The target is a DUF4258 domain-containing protein from Clostridia.

Target sequence: MKLRFTAHAEKQLIERKLDKKLVGETVCNPERIIPQGQDVLIYQKVYKETGKEYLLRVAVKLSGDSHVVLTAYKTSKIKKYGGDKS

Starting nanobody, numbered sequentially along the chain like the target: QVQLVESGGGLVQAGGSLRLSCAVSGRRFRALLLGWFRQAPGKEREFVATIRWSGGSPLYADSVKGRFTISRDTAKNMVFLQMNSLKIEDTALYYCAVIPTPGYDQPRQPRFAIYWGQGTQVTVSS

All structures and effects described here are computed predictions, and none has been confirmed by experiment.

Is A31->F + G103->F predicted to hold the target more firmly than the starting nanobody does? Yes, far more firmly, and this candidate becomes the working design. In CDR1, A31 only grazes target G64 and H67, whereas F31 lies against L62, S63 and G64. In CDR3, G103 has no lasting contact, whereas F103 rests on target M1, K2, L3, V27, C28 and H67.

The pose shifts too. Binder T101 gains contacts with target M1 and H67, and binder Q106 a hydrogen bond to the C28 backbone, while binder F29, P100 and P102 each give up some contact. Burying more nonpolar surface probably helps, but neither mutation can take the credit alone.

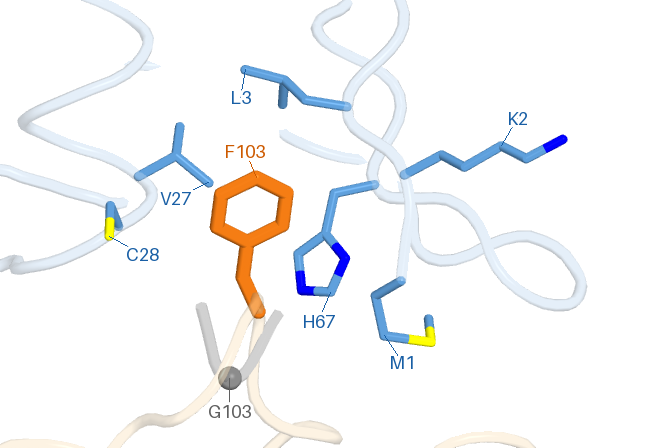
G103->F beside target M1, K2, L3, V27, C28 and H67, with the old side chain gray, the new one orange and target residues blue. Each close-up shows one of several predicted models, with close polar atoms joined by dashes; the discussion ignores those that don't recur across predictions.

In what direction, if any, does R111->G move predicted binding? Sharply downward, so R111 stays. This CDR3 arginine hydrogen-bonds to N29 and the backbone of P30 in a target loop. Glycine has no side chain to make those bonds and may also loosen CDR3. The candidate finds no reliable pose.

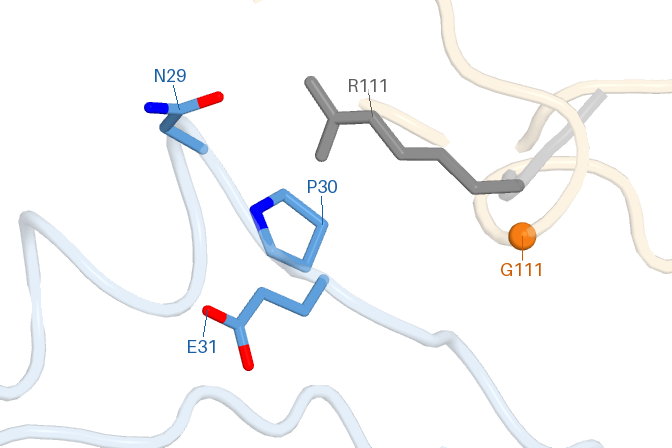
R111->G beside target N29, P30 and E31.

Is F103->L expected to harm binding? No, it helps, and L103 enters the working design. Leucine touches the same target residues as phenylalanine: M1, K2, L3, V27, C28 and H67. The contacts therefore do not explain the gain, though a smaller, branched hydrophobic group may fit more comfortably where the target's strands meet a helix.

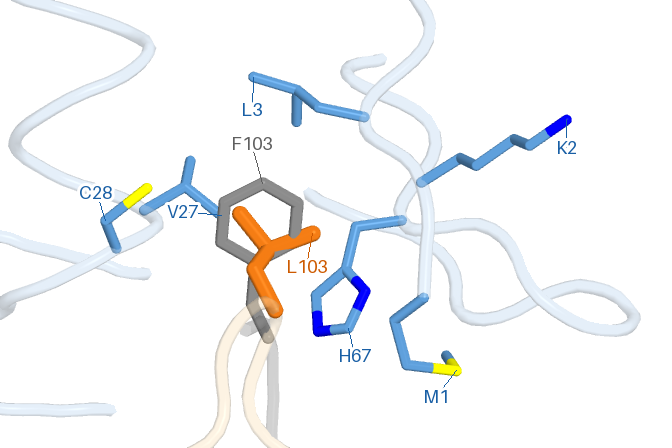
F103->L beside target M1, K2, L3, V27, C28 and H67.

What is the computed binding verdict on I114->E? Strongly unfavorable, and the mutation is dropped. I114, late in CDR3, sits against I33 and P35 on a target strand. With glutamate, no dependable complex emerges, plausibly because a charge is costly to bury against these nonpolar side chains.

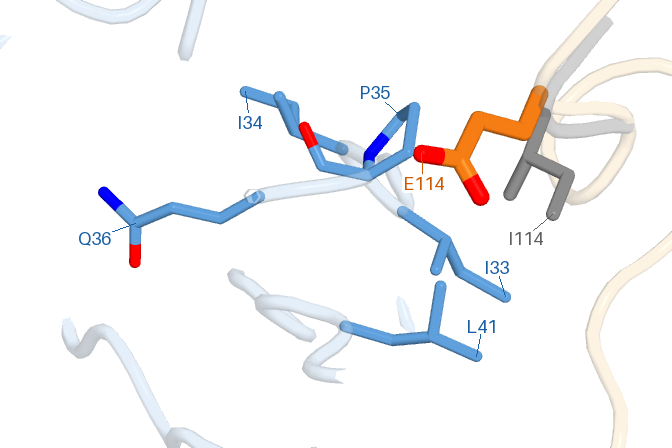
I114->E laid onto the earlier pose, beside target I33, P35 and L41.

Would P102->V give a firmer predicted hold than the working design? No, a weaker one, so proline remains. Either residue at this CDR3 position only brushes target M1 and H67. The candidate even adds contacts, from binder F29 to target P35 and G37 and from the binder R30 backbone to target D39, so contacts do not account for the decline. Proline's rigidity may help shape the loop.

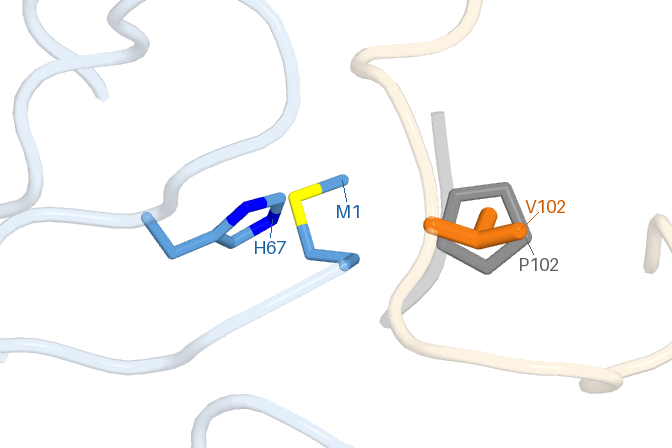
P102->V beside target M1 and H67.

Which way, if at all, does F31->M shift modelled binding? It stays about level, and the working design keeps F31. The CDR1 phenylalanine covers target L62, S63 and G64. Methionine retains L62 and G64 and trades S63 for M1 and D65, which suggests that a sizable hydrophobic side chain serves here with or without a ring.

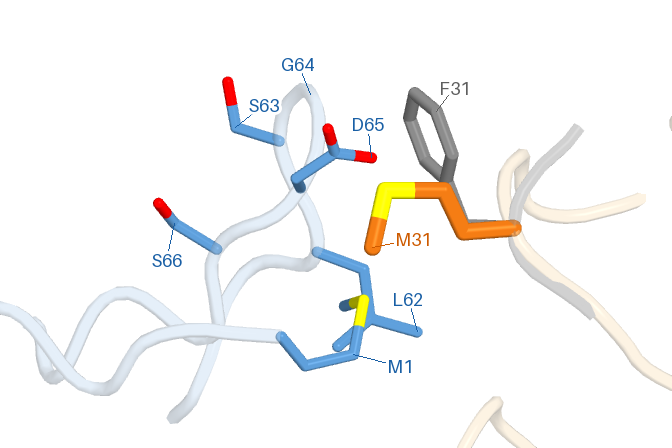
F31->M beside target M1, L62, S63, G64 and D65.

Is T101->A deleterious to predicted binding? Yes, so threonine is retained. Both residues hydrogen-bond to target H67 through their CDR3 backbone, but alanine loses threonine's contact with target M1. The bond from binder Q106 to the target C28 backbone also disappears. The side chain seems to matter both for covering M1 and for steadying the surrounding loop.

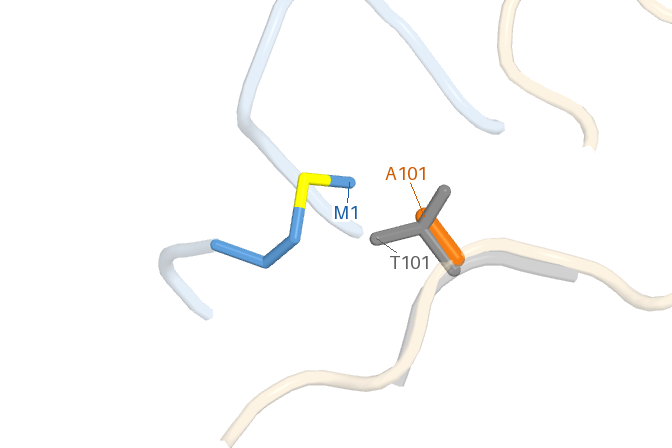
T101->A beside target M1.

How does L103->S fare in predicted binding? Much worse, and it is set aside. Leucine nestles among target M1, K2, L3, V27, C28 and H67, while the serine candidate has no trustworthy pose. Small and polar, serine probably leaves this largely hydrophobic patch unfilled. Leucine and phenylalanine both have the bulk to cover it.

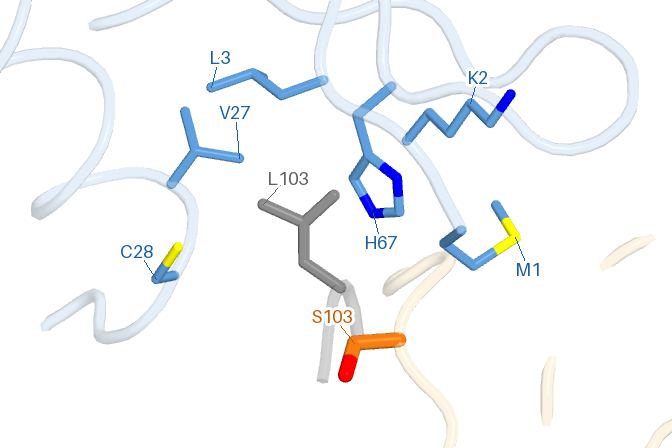
L103->S laid onto the earlier pose, beside target M1, K2, L3, V27, C28 and H67.

Does L32->Y leave the target more firmly bound in the prediction? Yes, and Y32 joins the working design. The CDR1 leucine hardly reaches target L62. Tyrosine presses against both L62 and D39 and forms a hydrogen bond to D39. Its ring and hydroxyl appear well matched to a spot where a nonpolar strand residue neighbors an acidic loop residue.

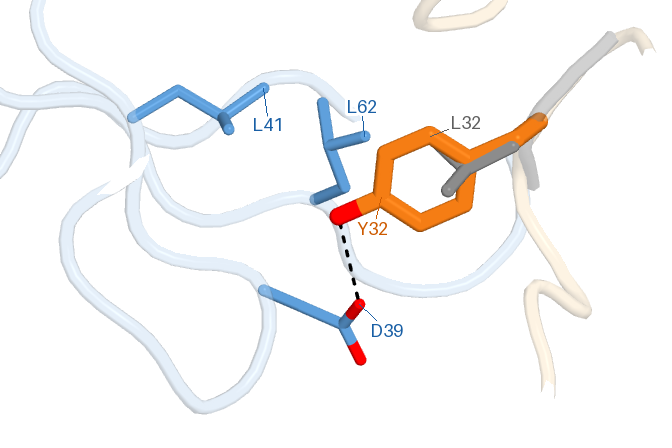
L32->Y beside target D39, L41 and L62.

Where does L103->H + I114->G take expected binding? Steeply down, so neither mutation is kept. L103 covers the target patch around L3, V27 and C28, and I114 covers target I33 and P35. Histidine brings polarity to the first site, glycine strips the side chain from the second, and no reliable pose remains. Either change could be responsible, or both.

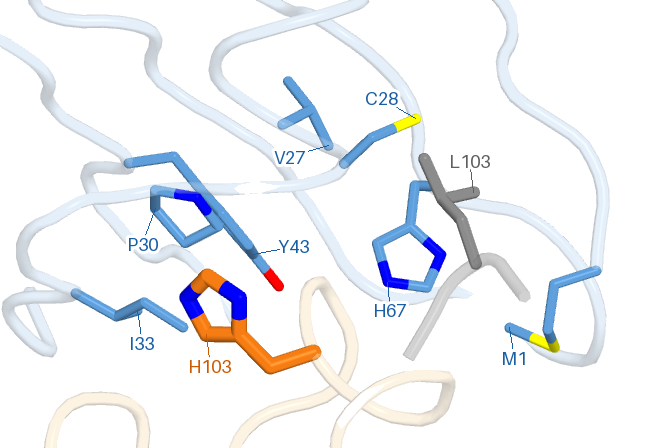
L103->H laid onto the earlier pose, beside target M1, V27, C28 and H67.

Is R27->N + F112->E predicted to be detrimental? Yes, severely, and the working design is unchanged. In CDR1, R27 forms a salt bridge with target D39, while neutral asparagine makes no stable contact. In CDR3, F112 lies on target P30 and I33, while glutamate only skims I33. Binder Y32 also stops packing against D39, and binder R111 loses its bond to target N29. Both sides of the interface suffer, and the blame cannot be divided between the mutations.

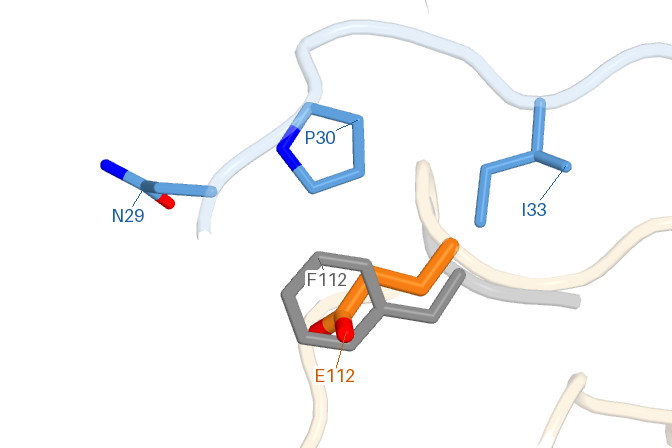
F112->E beside target N29, P30 and I33.

What verdict does the prediction give on P100->R? Much weaker binding, so P100 stays. This CDR3 proline is seated against I33 and L41 on the target's strands. Arginine yields no convincing complex. A long, charged side chain probably suits that nonpolar seat poorly, and the loop also loses proline's backbone constraint.

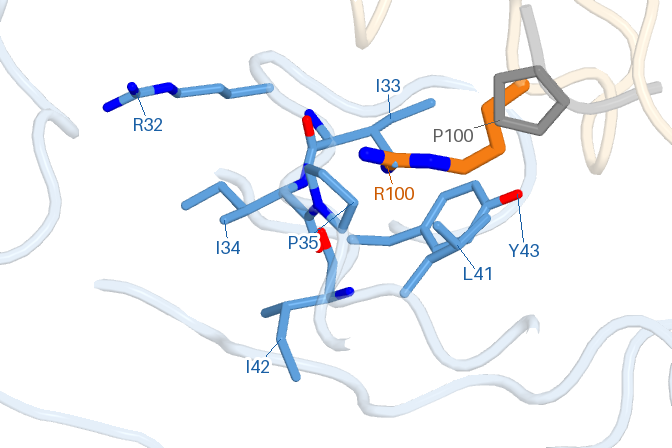
P100->R laid onto the earlier pose, beside target I33, L41 and Y43.

Would T101->L + R111->F tighten the modelled grip on the target? No, it loosens it greatly, and both mutations are discarded. T101 touches target M1 and bonds through its backbone to H67. R111 bonds to target N29 and the P30 backbone and leans on E31. The candidate settles into no dependable pose. Phenylalanine cannot make arginine's hydrogen bonds and leucine may crowd M1, but their separate effects are unknown.

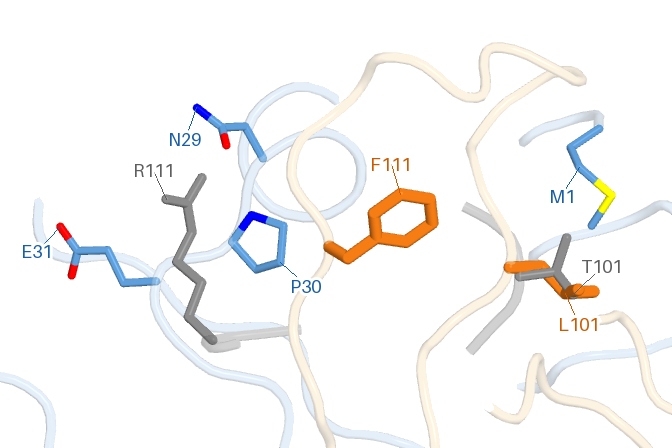
T101->L + R111->F laid onto the earlier pose, beside target M1, N29, P30 and E31.

In which direction, if any, does P100->K send computed binding? Far downward, and proline again stays. Its contacts with target I33 and L41 give way to an uncertain pose. Lysine and arginine are both long and positive, so the same mismatch may explain both results, although neither separates the cost of charge from that of losing proline's shape.

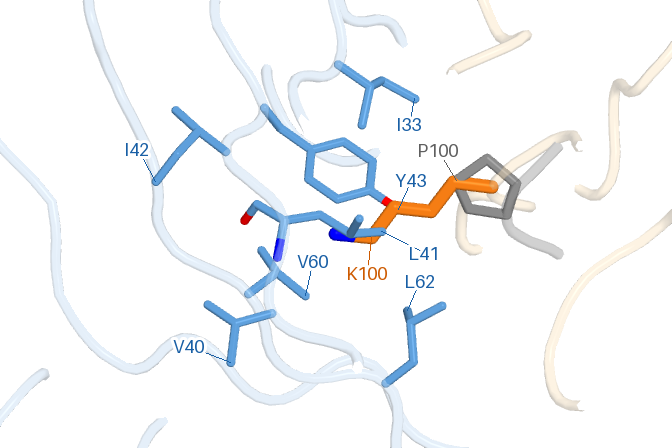
P100->K laid onto the earlier pose, beside target I33, L41 and Y43.

Does R27->I + Y115->I hurt predicted binding? Yes, badly, so the pair is rejected. R27 pairs with target D39, and Y115, at the end of CDR3, rests on target P35. Neither isoleucine keeps a lasting contact, and binder Y32 no longer packs against D39. Binder R28 takes over the salt bridge to D39, but that does not rescue the candidate. How much each mutation costs is unresolved.

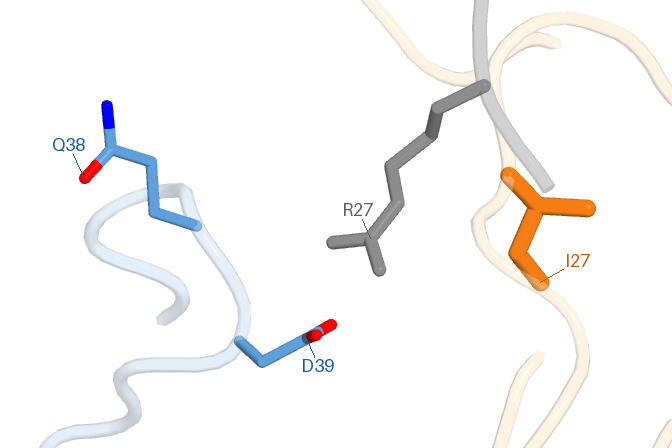
R27->I beside target Q38 and D39.

What is the expected effect of R27->P on binding? It is unfavorable, and R27 is retained. Proline has no stable contact with the target, so the salt bridge to D39 goes, along with binder Y32's hydrogen bond and packing there. All the replacements tried at position 27 are uncharged and accompany lost Y32 packing, suggesting that arginine both pairs with D39 and helps position CDR1.

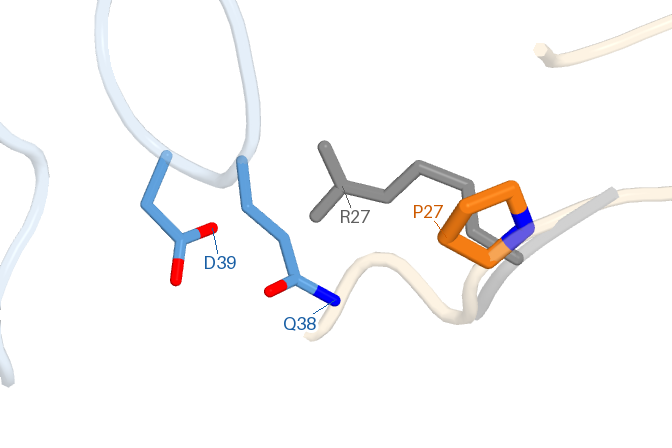
R27->P beside target Q38 and D39.

Is the target predicted to be held more firmly with R111->T? No, less firmly, so arginine stays. Its hydrogen bonds to target N29 and the P30 backbone, and its packing on E31, give way to glancing contacts with P30, E31, R32 and I33. Threonine is polar but probably too short. Like glycine and phenylalanine, it lacks arginine's combination of reach and hydrogen-bond donors.

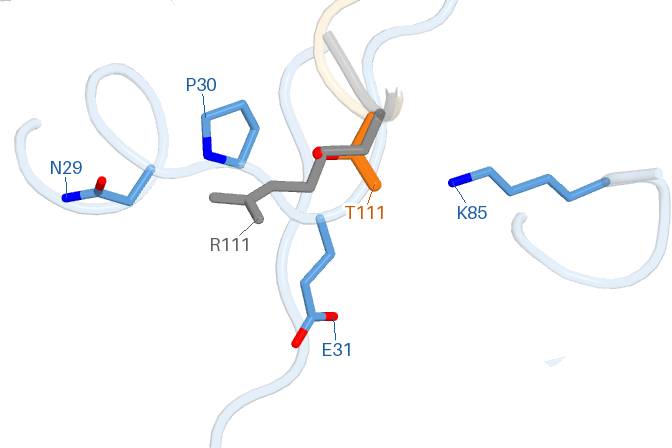
R111->T beside target N29, P30 and E31.

The best design overall carries A31->F + L32->Y + G103->L. It has a confidently modelled interface and is predicted to bind far better than the starting nanobody.

Final sequence: QVQLVESGGGLVQAGGSLRLSCAVSGRRFRFYLLGWFRQAPGKEREFVATIRWSGGSPLYADSVKGRFTISRDTAKNMVFLQMNSLKIEDTALYYCAVIPTPLYDQPRQPRFAIYWGQGTQVTVSS

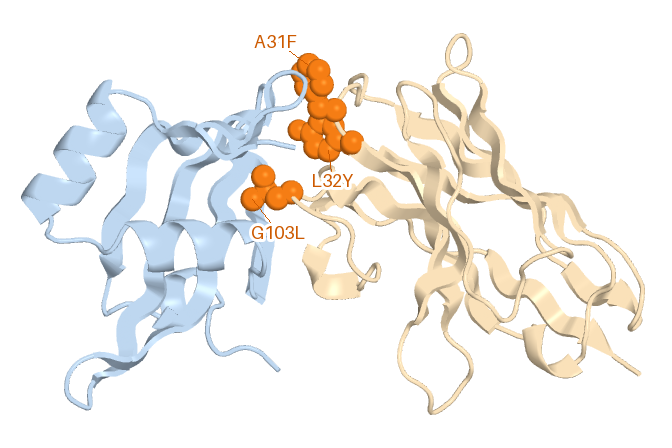
The whole final complex, with the target pale blue, the binder pale orange and side chains that differ from the start as orange spheres.

Against this target, the predictions favor a CDR3 that covers nonpolar surface. Binder position 103 needs hydrophobic bulk against target L3, V27 and C28, with leucine preferred to phenylalanine. Binder P100 and I114 cover the strand surface around target I33, supported by F112 and Y115, which are changed only alongside other mutations. Binder T101 suits target M1, and P102 is worth keeping despite its faint contact.

Around that core, the predictions favor arginine at binder 111 for target N29 and P30, arginine at 27 and tyrosine at 32 for target D39, and phenylalanine or methionine at 31 beside target L62. They argue against charges on the nonpolar patches, a small polar residue at 103, and replacements that give up either arginine's polar bonds.